Engineer: How does a nanobody hold a site where greasy leucines lie among aspartates and arginines? It has to cover the nonpolar patches without stranding a charge. The target is UPF0235 protein A3840_02065, from Alphaproteobacteria.

The target sequence is: MQASGLILHVRVTPNAGRDAIMGVESRDDGTSVLRVRVAAVPDKGKANAALMALLARALDVPKSSLSLVSGETGRIKALAVKGDADLLAARARALA

The starting nanobody is: QVQLQESGGGLVQSGGSLRLSCAASRNISSFYGMGWYRQAPGNQRELVASIFSDGTTYYVDSVKGRFTISRDIAENTVYLQMNSLNPEDTAVYYCKGLLGSRGDFYKYWGKGTQVTVSS

Structure prediction before any mutation:
Amino acid sequence: MQASGLILHVRVTPNAGRDAIMGVESRDDGTSVLRVRVAAVPDKGKANAALMALLARALDVPKSSLSLVSGETGRIKALAVKGDADLLAARARALA
Amino acid sequence: QVQLQESGGGLVQSGGSLRLSCAASRNISSFYGMGWYRQAPGNQRELVASIFSDGTTYYVDSVKGRFTISRDIAENTVYLQMNSLNPEDTAVYYCKGLLGSRGDFYKYWGKGTQVTVSS
């Protein structure tokens, strides 16, 4: 059983006009993906850094609470977020 | 160290309203988030609504439009206004507070208050 934290799945569109959280989409397996746009170019971790900064601000958590667990080079990423799982999930859904 | 005390539960007819209160023993602005949960007999405790330090709110679908979570920082109190109640809302309602936002966080629970909605 997960002791603390949330795995957050994110679809990232880099090179956008601005950083923004766009909404939640449902996947075929019943899980949800947070759609996010970042202004950073799709280049060697710049988009990942921008994503981490945006999510830390939006979830009101320190950047050190976030870590990239999969999708370093893909547009679908999984991030581990330290904290109370149900309240973090609630906040993430409120942002959409 | 942190105490949460719920009040405002009771018996109400279907279609009625109740307002629950959760008084905290410390400044509620220091919490990452606070929430109302409920547990009906035979069920797991489930989140109903939450409010975060910046005022952002969240509601589960079954209560959207009927319930409103709010807070009075000066009174260190979080509220749940429950309108258009139906028998499925019958449960013990618990207040939860979360201090911290990292791997070292502390959860605090109230003792609960019974809400019974008669048909």
């Amino acid at each position: 059983m997960q002791a603390s934290g949330l795995i957050l799945h994110v679809r990232v569109t880099p090179n956008a006009g601005r950083d923004a959280i766009m909404g939640v989409e449902s996947r075929d397996d019943g899980t949800s993906v947070l759609r996010v746009r970042v202004a950073a170019v799709p280049d060697k971790g710049k988009a990942n850094a921008a994503l981490m900064a945006l999510l830390a601000r939006a979830l009101d958590v320190p950047k050190s609470s976030l870590s990239l667990v999969s999708g370093e080079t893909g547009r679908i990423k999984a991030l581990a977020v330290k904290g109370d799982a149900d309240l973090l999930a609630a906040r993430a859904r409120a942002l959409a | 160290q942190v105490q949460l005390q719920e009040s405002g539960g009771g018996l109400v007819q279907s279609g009625g309203s109740l307002r629950l209160s959760c008084a905290a023993s410390r400044n509620i602005s220091s919490f990452y988030g606070m929430g109302w949960y409920r547990q009906a007999p035979g069920n797991q405790r489930e989140l109903v609504a939450s409010i975060f330090s910046d005022g952002t709110t969240y509601y589960v679908d079954s209560v959207k439009g009927r319930f409103t979570i709010s807070r009075d920082i000066a009174e260190n109190t979080v509220y749940l206004q429950m309108n258009s109640l139906n028998p499925e809302d019958t449960a013990v309602y618990y207040c939860k507070g979360l201090l911290g936002s990292r791997g070292d966080f502390y959860k605090y629970w109230g003792k609960g208050t019974q809400v019974t909605v008669s048909s």

Analyst: Every structure and every effect on binding here comes from computation, and none from measurement. Numbering runs sequentially along each chain, with no antibody scheme. The site includes a target helix carrying Asp86, Leu87, Ala90 and Arg91, and loops carrying Asp60 and Asp84. Each mutant is compared with the template, meaning the best design so far.

Engineer: What does Phe52→Trp do in the binder's CDR2?

Analyst: Predicted binding is far weaker. Phe52 rests against the target's Leu87, Ala90 and Arg91, whereas the mutant has no reliable pose from which to read contacts. The larger indole may not fit against this helix. The template keeps Phe.

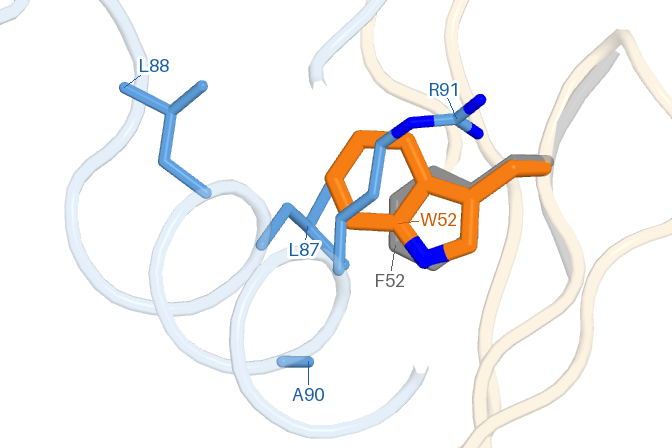
Phe52→Trp overlaid on the earlier pose near target Leu87, Ala90 and Arg91, with the old side chain gray, the new one orange and target residues blue. In every panel, a dashed line is a polar contact in that particular model; a bond that most other predictions lack is treated as absent in the text.

Engineer: And Tyr32→Phe, in CDR1?

Analyst: That is a large predicted loss, and Tyr stays. Tyr32 hydrogen-bonds to the backbone of the target's Leu59 and lies against Asp60, Val61 and Leu88. The mutant's placement is too uncertain to describe, but Phe lacks only the hydroxyl, which suggests that a polar tip matters here.

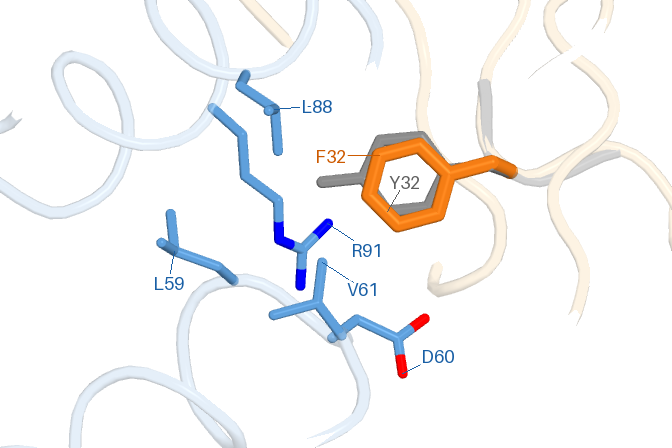
Tyr32→Phe overlaid on the earlier pose, with target Leu59, Asp60, Val61 and Leu88.

Engineer: How does Gly100→Arg fare in CDR3?

Analyst: It scores above the template. Gly100 has no lasting contact, while Arg reaches the target's Asp60 and hydrogen-bonds to its backbone. The binder's Lys96 also gains contact with target Leu87. A side chain able to reach that loop probably extends the interface. Arg100 is carried forward.

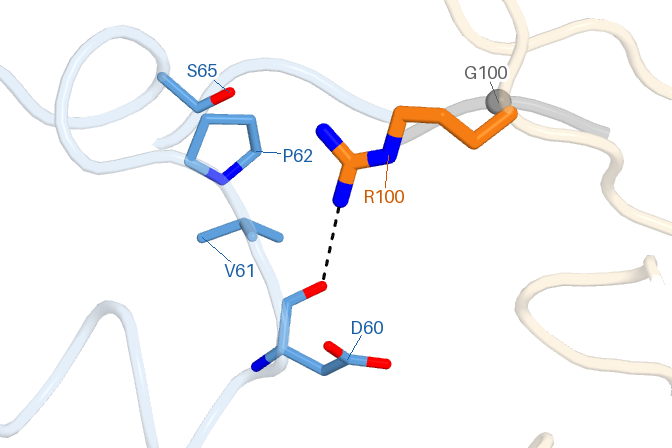
Gly100→Arg beside target Asp60, Val61 and Pro62.

Engineer: What about Ser50→Ala, in CDR2?

Analyst: The mutant is a better predicted binder, so Ala50 joins the template. Ser grazes the target's Leu87 and Ala90, and Ala grazes only Leu87, so no added contact explains the gain. Perhaps a small nonpolar group suits this spot because it avoids stripping water from a hydroxyl.

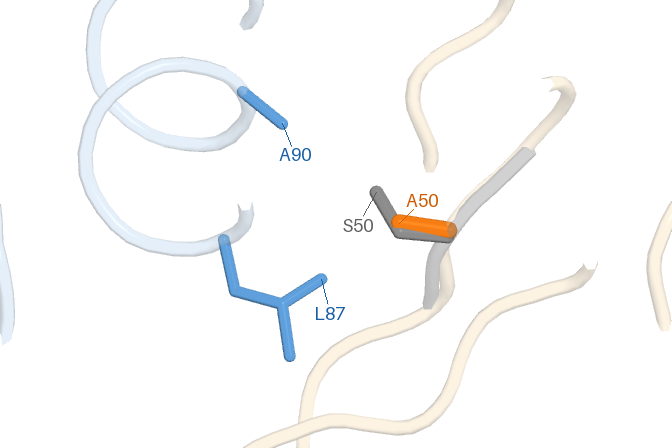
Ser50→Ala with target Leu87 and Ala90.

Engineer: What happens with Lys107→Pro, late in CDR3?

Analyst: Predicted binding is about the same. Lys107 forms a salt bridge with the target's Asp84 in the starting design, but only brushes it in the current template, as does Pro. The charge seems dispensable here. With nothing gained, Lys remains.

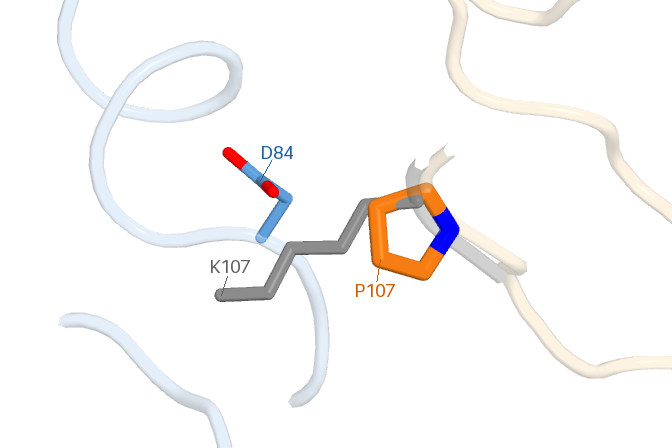
Lys107→Pro near target Asp84.

Engineer: Back at binder position 50, what does Ala50→Ile give?

Analyst: It scores far below the template. Ile presses against the target's Leu87, which Ala only skims, yet the closer contact brings no benefit. I infer that there is room for a methyl group but not for a bulky, branched chain. Ala is kept.

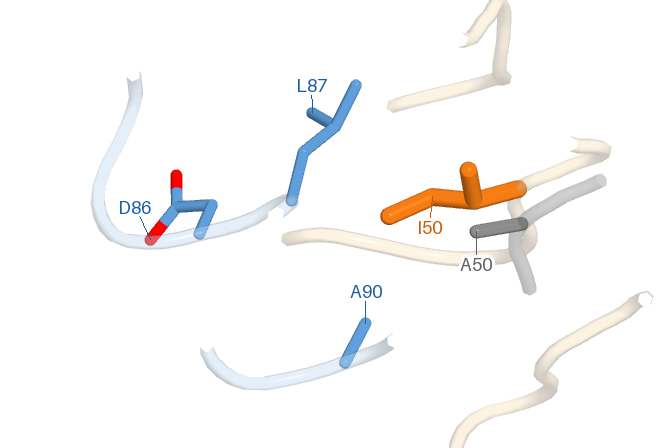
Ala50→Ile with target Asp86, Leu87 and Ala90.

Engineer: How does Tyr32→Arg compare, in CDR1?

Analyst: The swap is predicted to be harmless, though no improvement. Tyr's hydrogen bond to the target's Leu59 backbone and its contact with Leu88 give way to a salt bridge with Asp60. The binder's Arg100 also settles against target Pro62. Taken with the Phe result, this suggests that position 32 needs a polar link to this stretch of the target, and that either kind serves. The template retains Tyr.

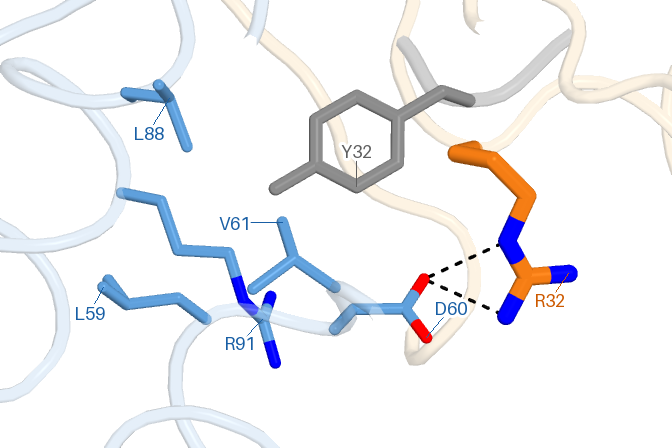
Tyr32→Arg among target Leu59, Asp60, Val61 and Leu88.

Engineer: And Tyr106→Arg, in CDR3?

Analyst: It scores level with the template and is not adopted. Neither side chain holds a consistent contact with the target, so the added positive charge apparently finds no partner.

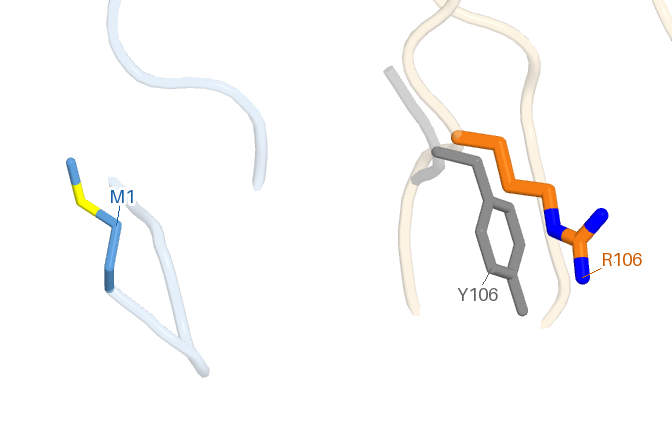
Tyr106→Arg with target Met1.

Engineer: What is the effect of Arg100→His in the same loop?

Analyst: There is no clear predicted gain or loss. In this template, Arg100 has both a backbone hydrogen bond and a salt bridge to the target's Asp60. His gives those up and leans on Pro62. Since Arg outscores Gly and His matches Arg, reaching this target loop may matter more than the particular bond made. Arg stays.

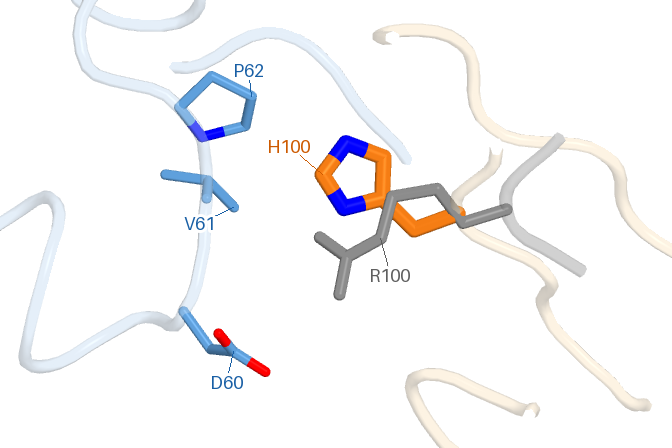
Arg100→His alongside target Asp60, Val61 and Pro62.

Engineer: What about Lys96→Asn, at the base of CDR3?

Analyst: That makes a poorer predicted binder. Lys96 forms salt bridges with the target's Asp84 and Asp86 and lies against Leu87. The shorter, neutral Asn loses those bridges and hardly reaches Leu87. Elsewhere, the binder's Arg100 trades its Asp60 salt bridge for contact with Pro62, and Lys107 moves against Asp84. The neighbouring target carboxylates probably need a positive charge beside them, and Lys96 is retained.

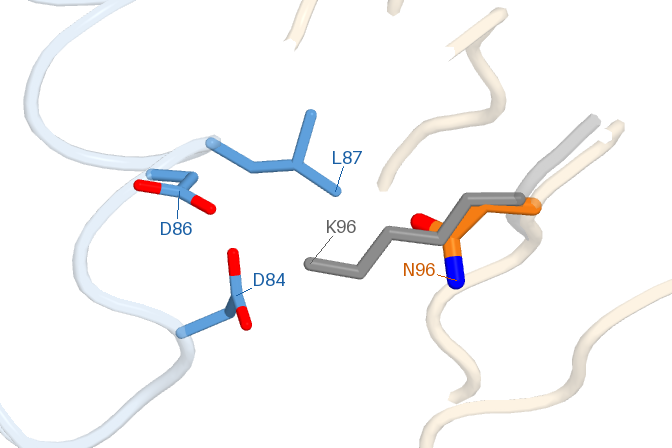
Lys96→Asn facing target Asp84, Asp86 and Leu87.

Engineer: How does Leu98→Ser turn out, further along CDR3?

Analyst: Predicted binding is stronger. Leu98 lies against the target's Asp84 and Leu87, while Ser leaves Leu87 and adds a hydrogen bond to Asp84. The binder's Tyr32 gains contact with Val61 and Leu87, and Arg100 exchanges its Asp60 salt bridge for contact with Pro62. A hydroxyl is a more natural neighbour for an aspartate than a hydrocarbon is, and the smaller residue may also let Tyr32 settle in. Ser98 enters the template, alongside Ala50 and Arg100.

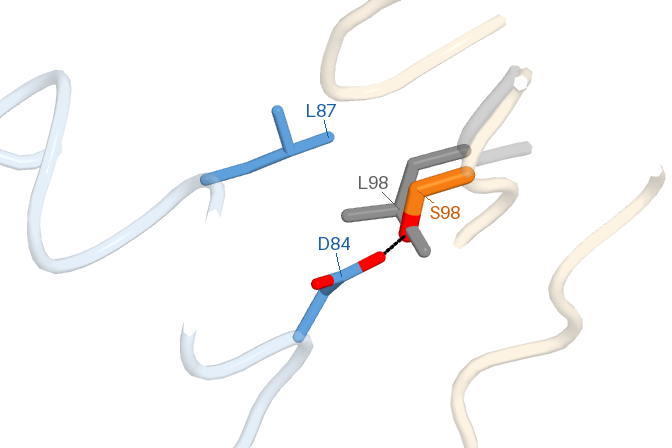
Leu98→Ser with target Asp84 and Leu87.

Engineer: In CDR2 again, what does Phe52→Leu do?

Analyst: It is predicted to be harmful. Leu still meets the target's Leu87 and Arg91 but loses Ala90. With Trp also scoring below Phe, the likely requirement is shape: a phenyl ring covers this helix face, where Leu covers less and Trp may be too large. Phe52 stays in place.

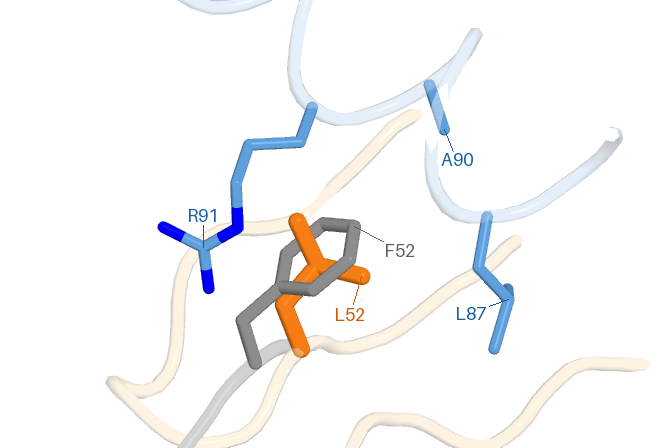
Phe52→Leu against target Leu87, Ala90 and Arg91.

Engineer: And Phe105→Asn, in CDR3?

Analyst: The mutant scores about even with the template. Phe rests on the target's Lys82 and Gly83, whereas Asn sits against Gly83 and Asp84 and hydrogen-bonds to their backbone. The binder's Arg100 switches from Pro62 back to its Asp60 salt bridge, and Tyr106 loses a contact it has in this template with target Met1. The exchanges appear to balance, so Phe remains.

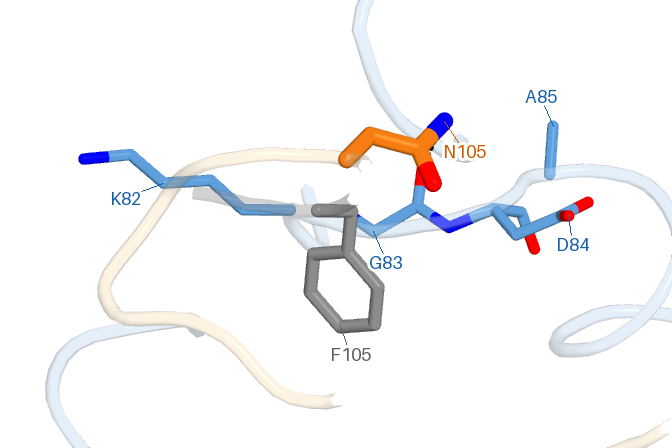
Phe105→Asn near target Lys82, Gly83 and Asp84.

Engineer: What comes of Gly33→Val, in CDR1?

Analyst: Predicted binding is much weaker. Gly33 only just meets the target's Leu87, and Val presses on it. The binder's Tyr32 loses its Leu59 hydrogen bond and its contacts with Asp60 and Val61, bonding to the Asp84 backbone instead. The binder's Leu47 gains contact with Leu87, and its Ser53 backbone bonds to Asp60, but these evidently do not compensate. The added bulk seems to displace Tyr32. Gly is kept.

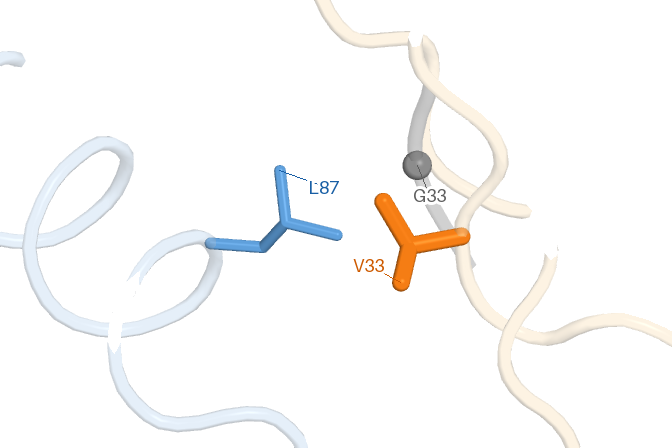
Gly33→Val next to target Leu87.

Engineer: How about Tyr106→Phe, in CDR3?

Analyst: Predicted binding is essentially unchanged. Tyr106 touches the target's Met1, while Phe makes no persistent contact. Given the similar result with Arg, this position probably contributes little. The template keeps Tyr.

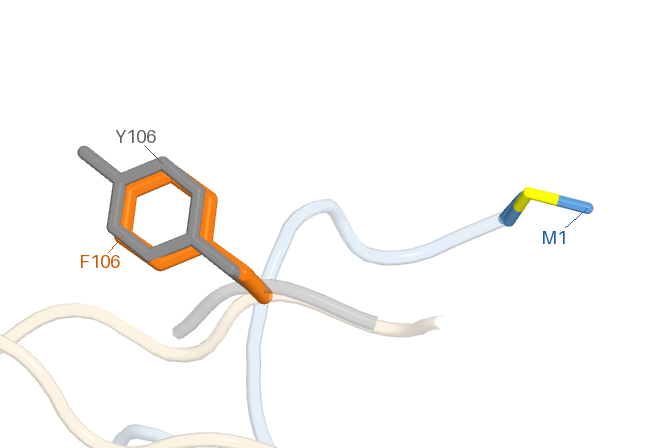
Tyr106→Phe with target Met1.

Engineer: What does Gly33→Asn give in CDR1?

Analyst: It brings a large predicted loss. Asn lies against the target's Leu87, which Gly scarcely touches, and the binder's Tyr32 loses contact with Asp60 and Leu87. A polar and a nonpolar replacement both disturb Tyr32, so I suspect a lack of space, or a backbone shape that favors glycine. Gly33 remains.

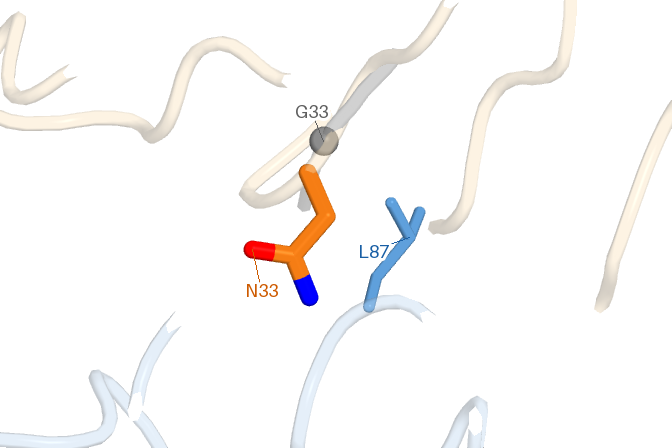
Gly33→Asn next to target Leu87.

Engineer: What happens with Lys107→Tyr, in CDR3?

Analyst: It scores neither clearly above nor below the template. Lys107 here rests against the target's Asp84. Tyr instead lies along Met1, Gln2 and Ala3, with a hydrogen bond between its backbone and that of Met1. Those contacts involve a chain end, which may be too mobile to offer much. As with Pro, there is no reason to replace Lys.

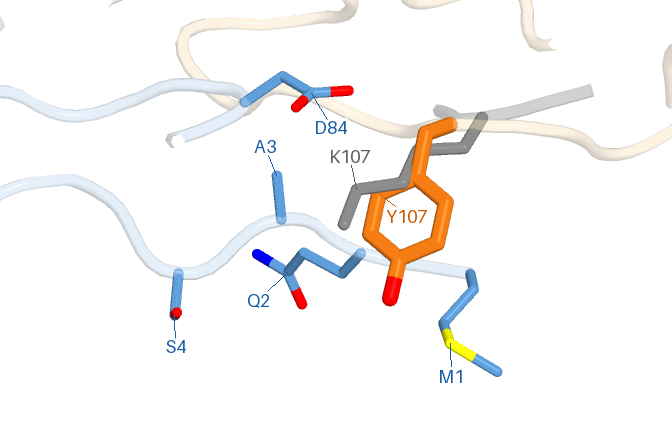
Lys107→Tyr with target Met1, Gln2, Ala3 and Asp84.

Engineer: And Ser98→Thr, also in CDR3?

Analyst: That swap is predicted to be neutral, so Ser stays. Both residues touch the target's Asp84 and hydrogen-bond to it. The shared hydroxyl is plausibly their advantage over Leu, and the extra methyl of Thr is tolerated.

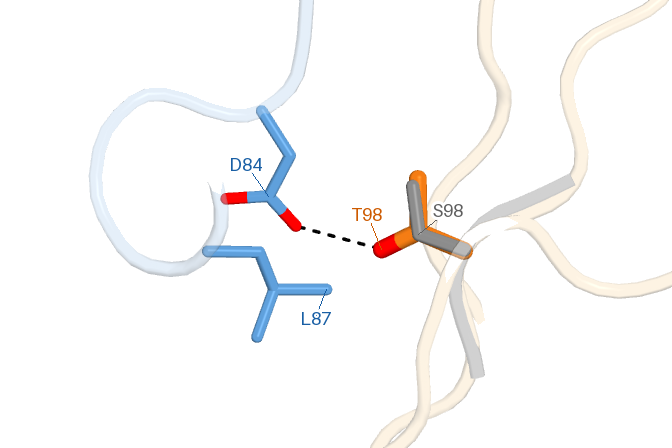
Ser98→Thr with target Asp84 and Leu87.

Engineer: Which design comes out best overall?

Analyst: The one carrying Ser50→Ala, Leu98→Ser and Gly100→Arg. It scores far above the starting nanobody, although its modelled interface is only moderately certain.

Its sequence is: QVQLQESGGGLVQSGGSLRLSCAASRNISSFYGMGWYRQAPGNQRELVAAIFSDGTTYYVDSVKGRFTISRDIAENTVYLQMNSLNPEDTAVYYCKGSLRSRGDFYKYWGKGTQVTVSS

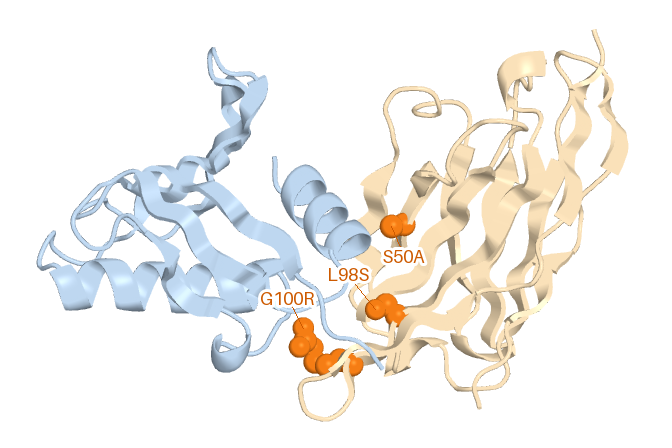
The whole final complex, with the target pale blue, the binder pale orange and the side chains that differ from the start as orange spheres.

Engineer: So what does this target want from a binder?

Analyst: The predictions favor a close fit over the helix, with polar partners for the acidic residues around it. On the binder, that means Phe52 across the target's Leu87, Ala90 and Arg91, and very small residues beside Leu87, namely Gly33 and Ala50. Position 32 does best with a long, polar-tipped side chain, Tyr or Arg, directed at target Leu59 or Asp60. Lys96 supplies the positive charge for target Asp84 and Asp86, Ser or Thr at 98 offers Asp84 a hydroxyl, and Arg or His at 100 reaches the loop from Asp60 to Pro62.

The modelled interface also pairs the binder's Tyr37 with target Asp86, Ser53 with Asp60, Asp54 with Arg91, and Tyr58 with Ala90, Arg93 and Ala94, but no swap tests their importance. Binder positions 105 to 107 tolerate the replacements tried without a predicted gain. The changes to avoid are added bulk at 33 or 50, Trp or Leu at 52, removing the polar tip at 32, and losing the charge at 96.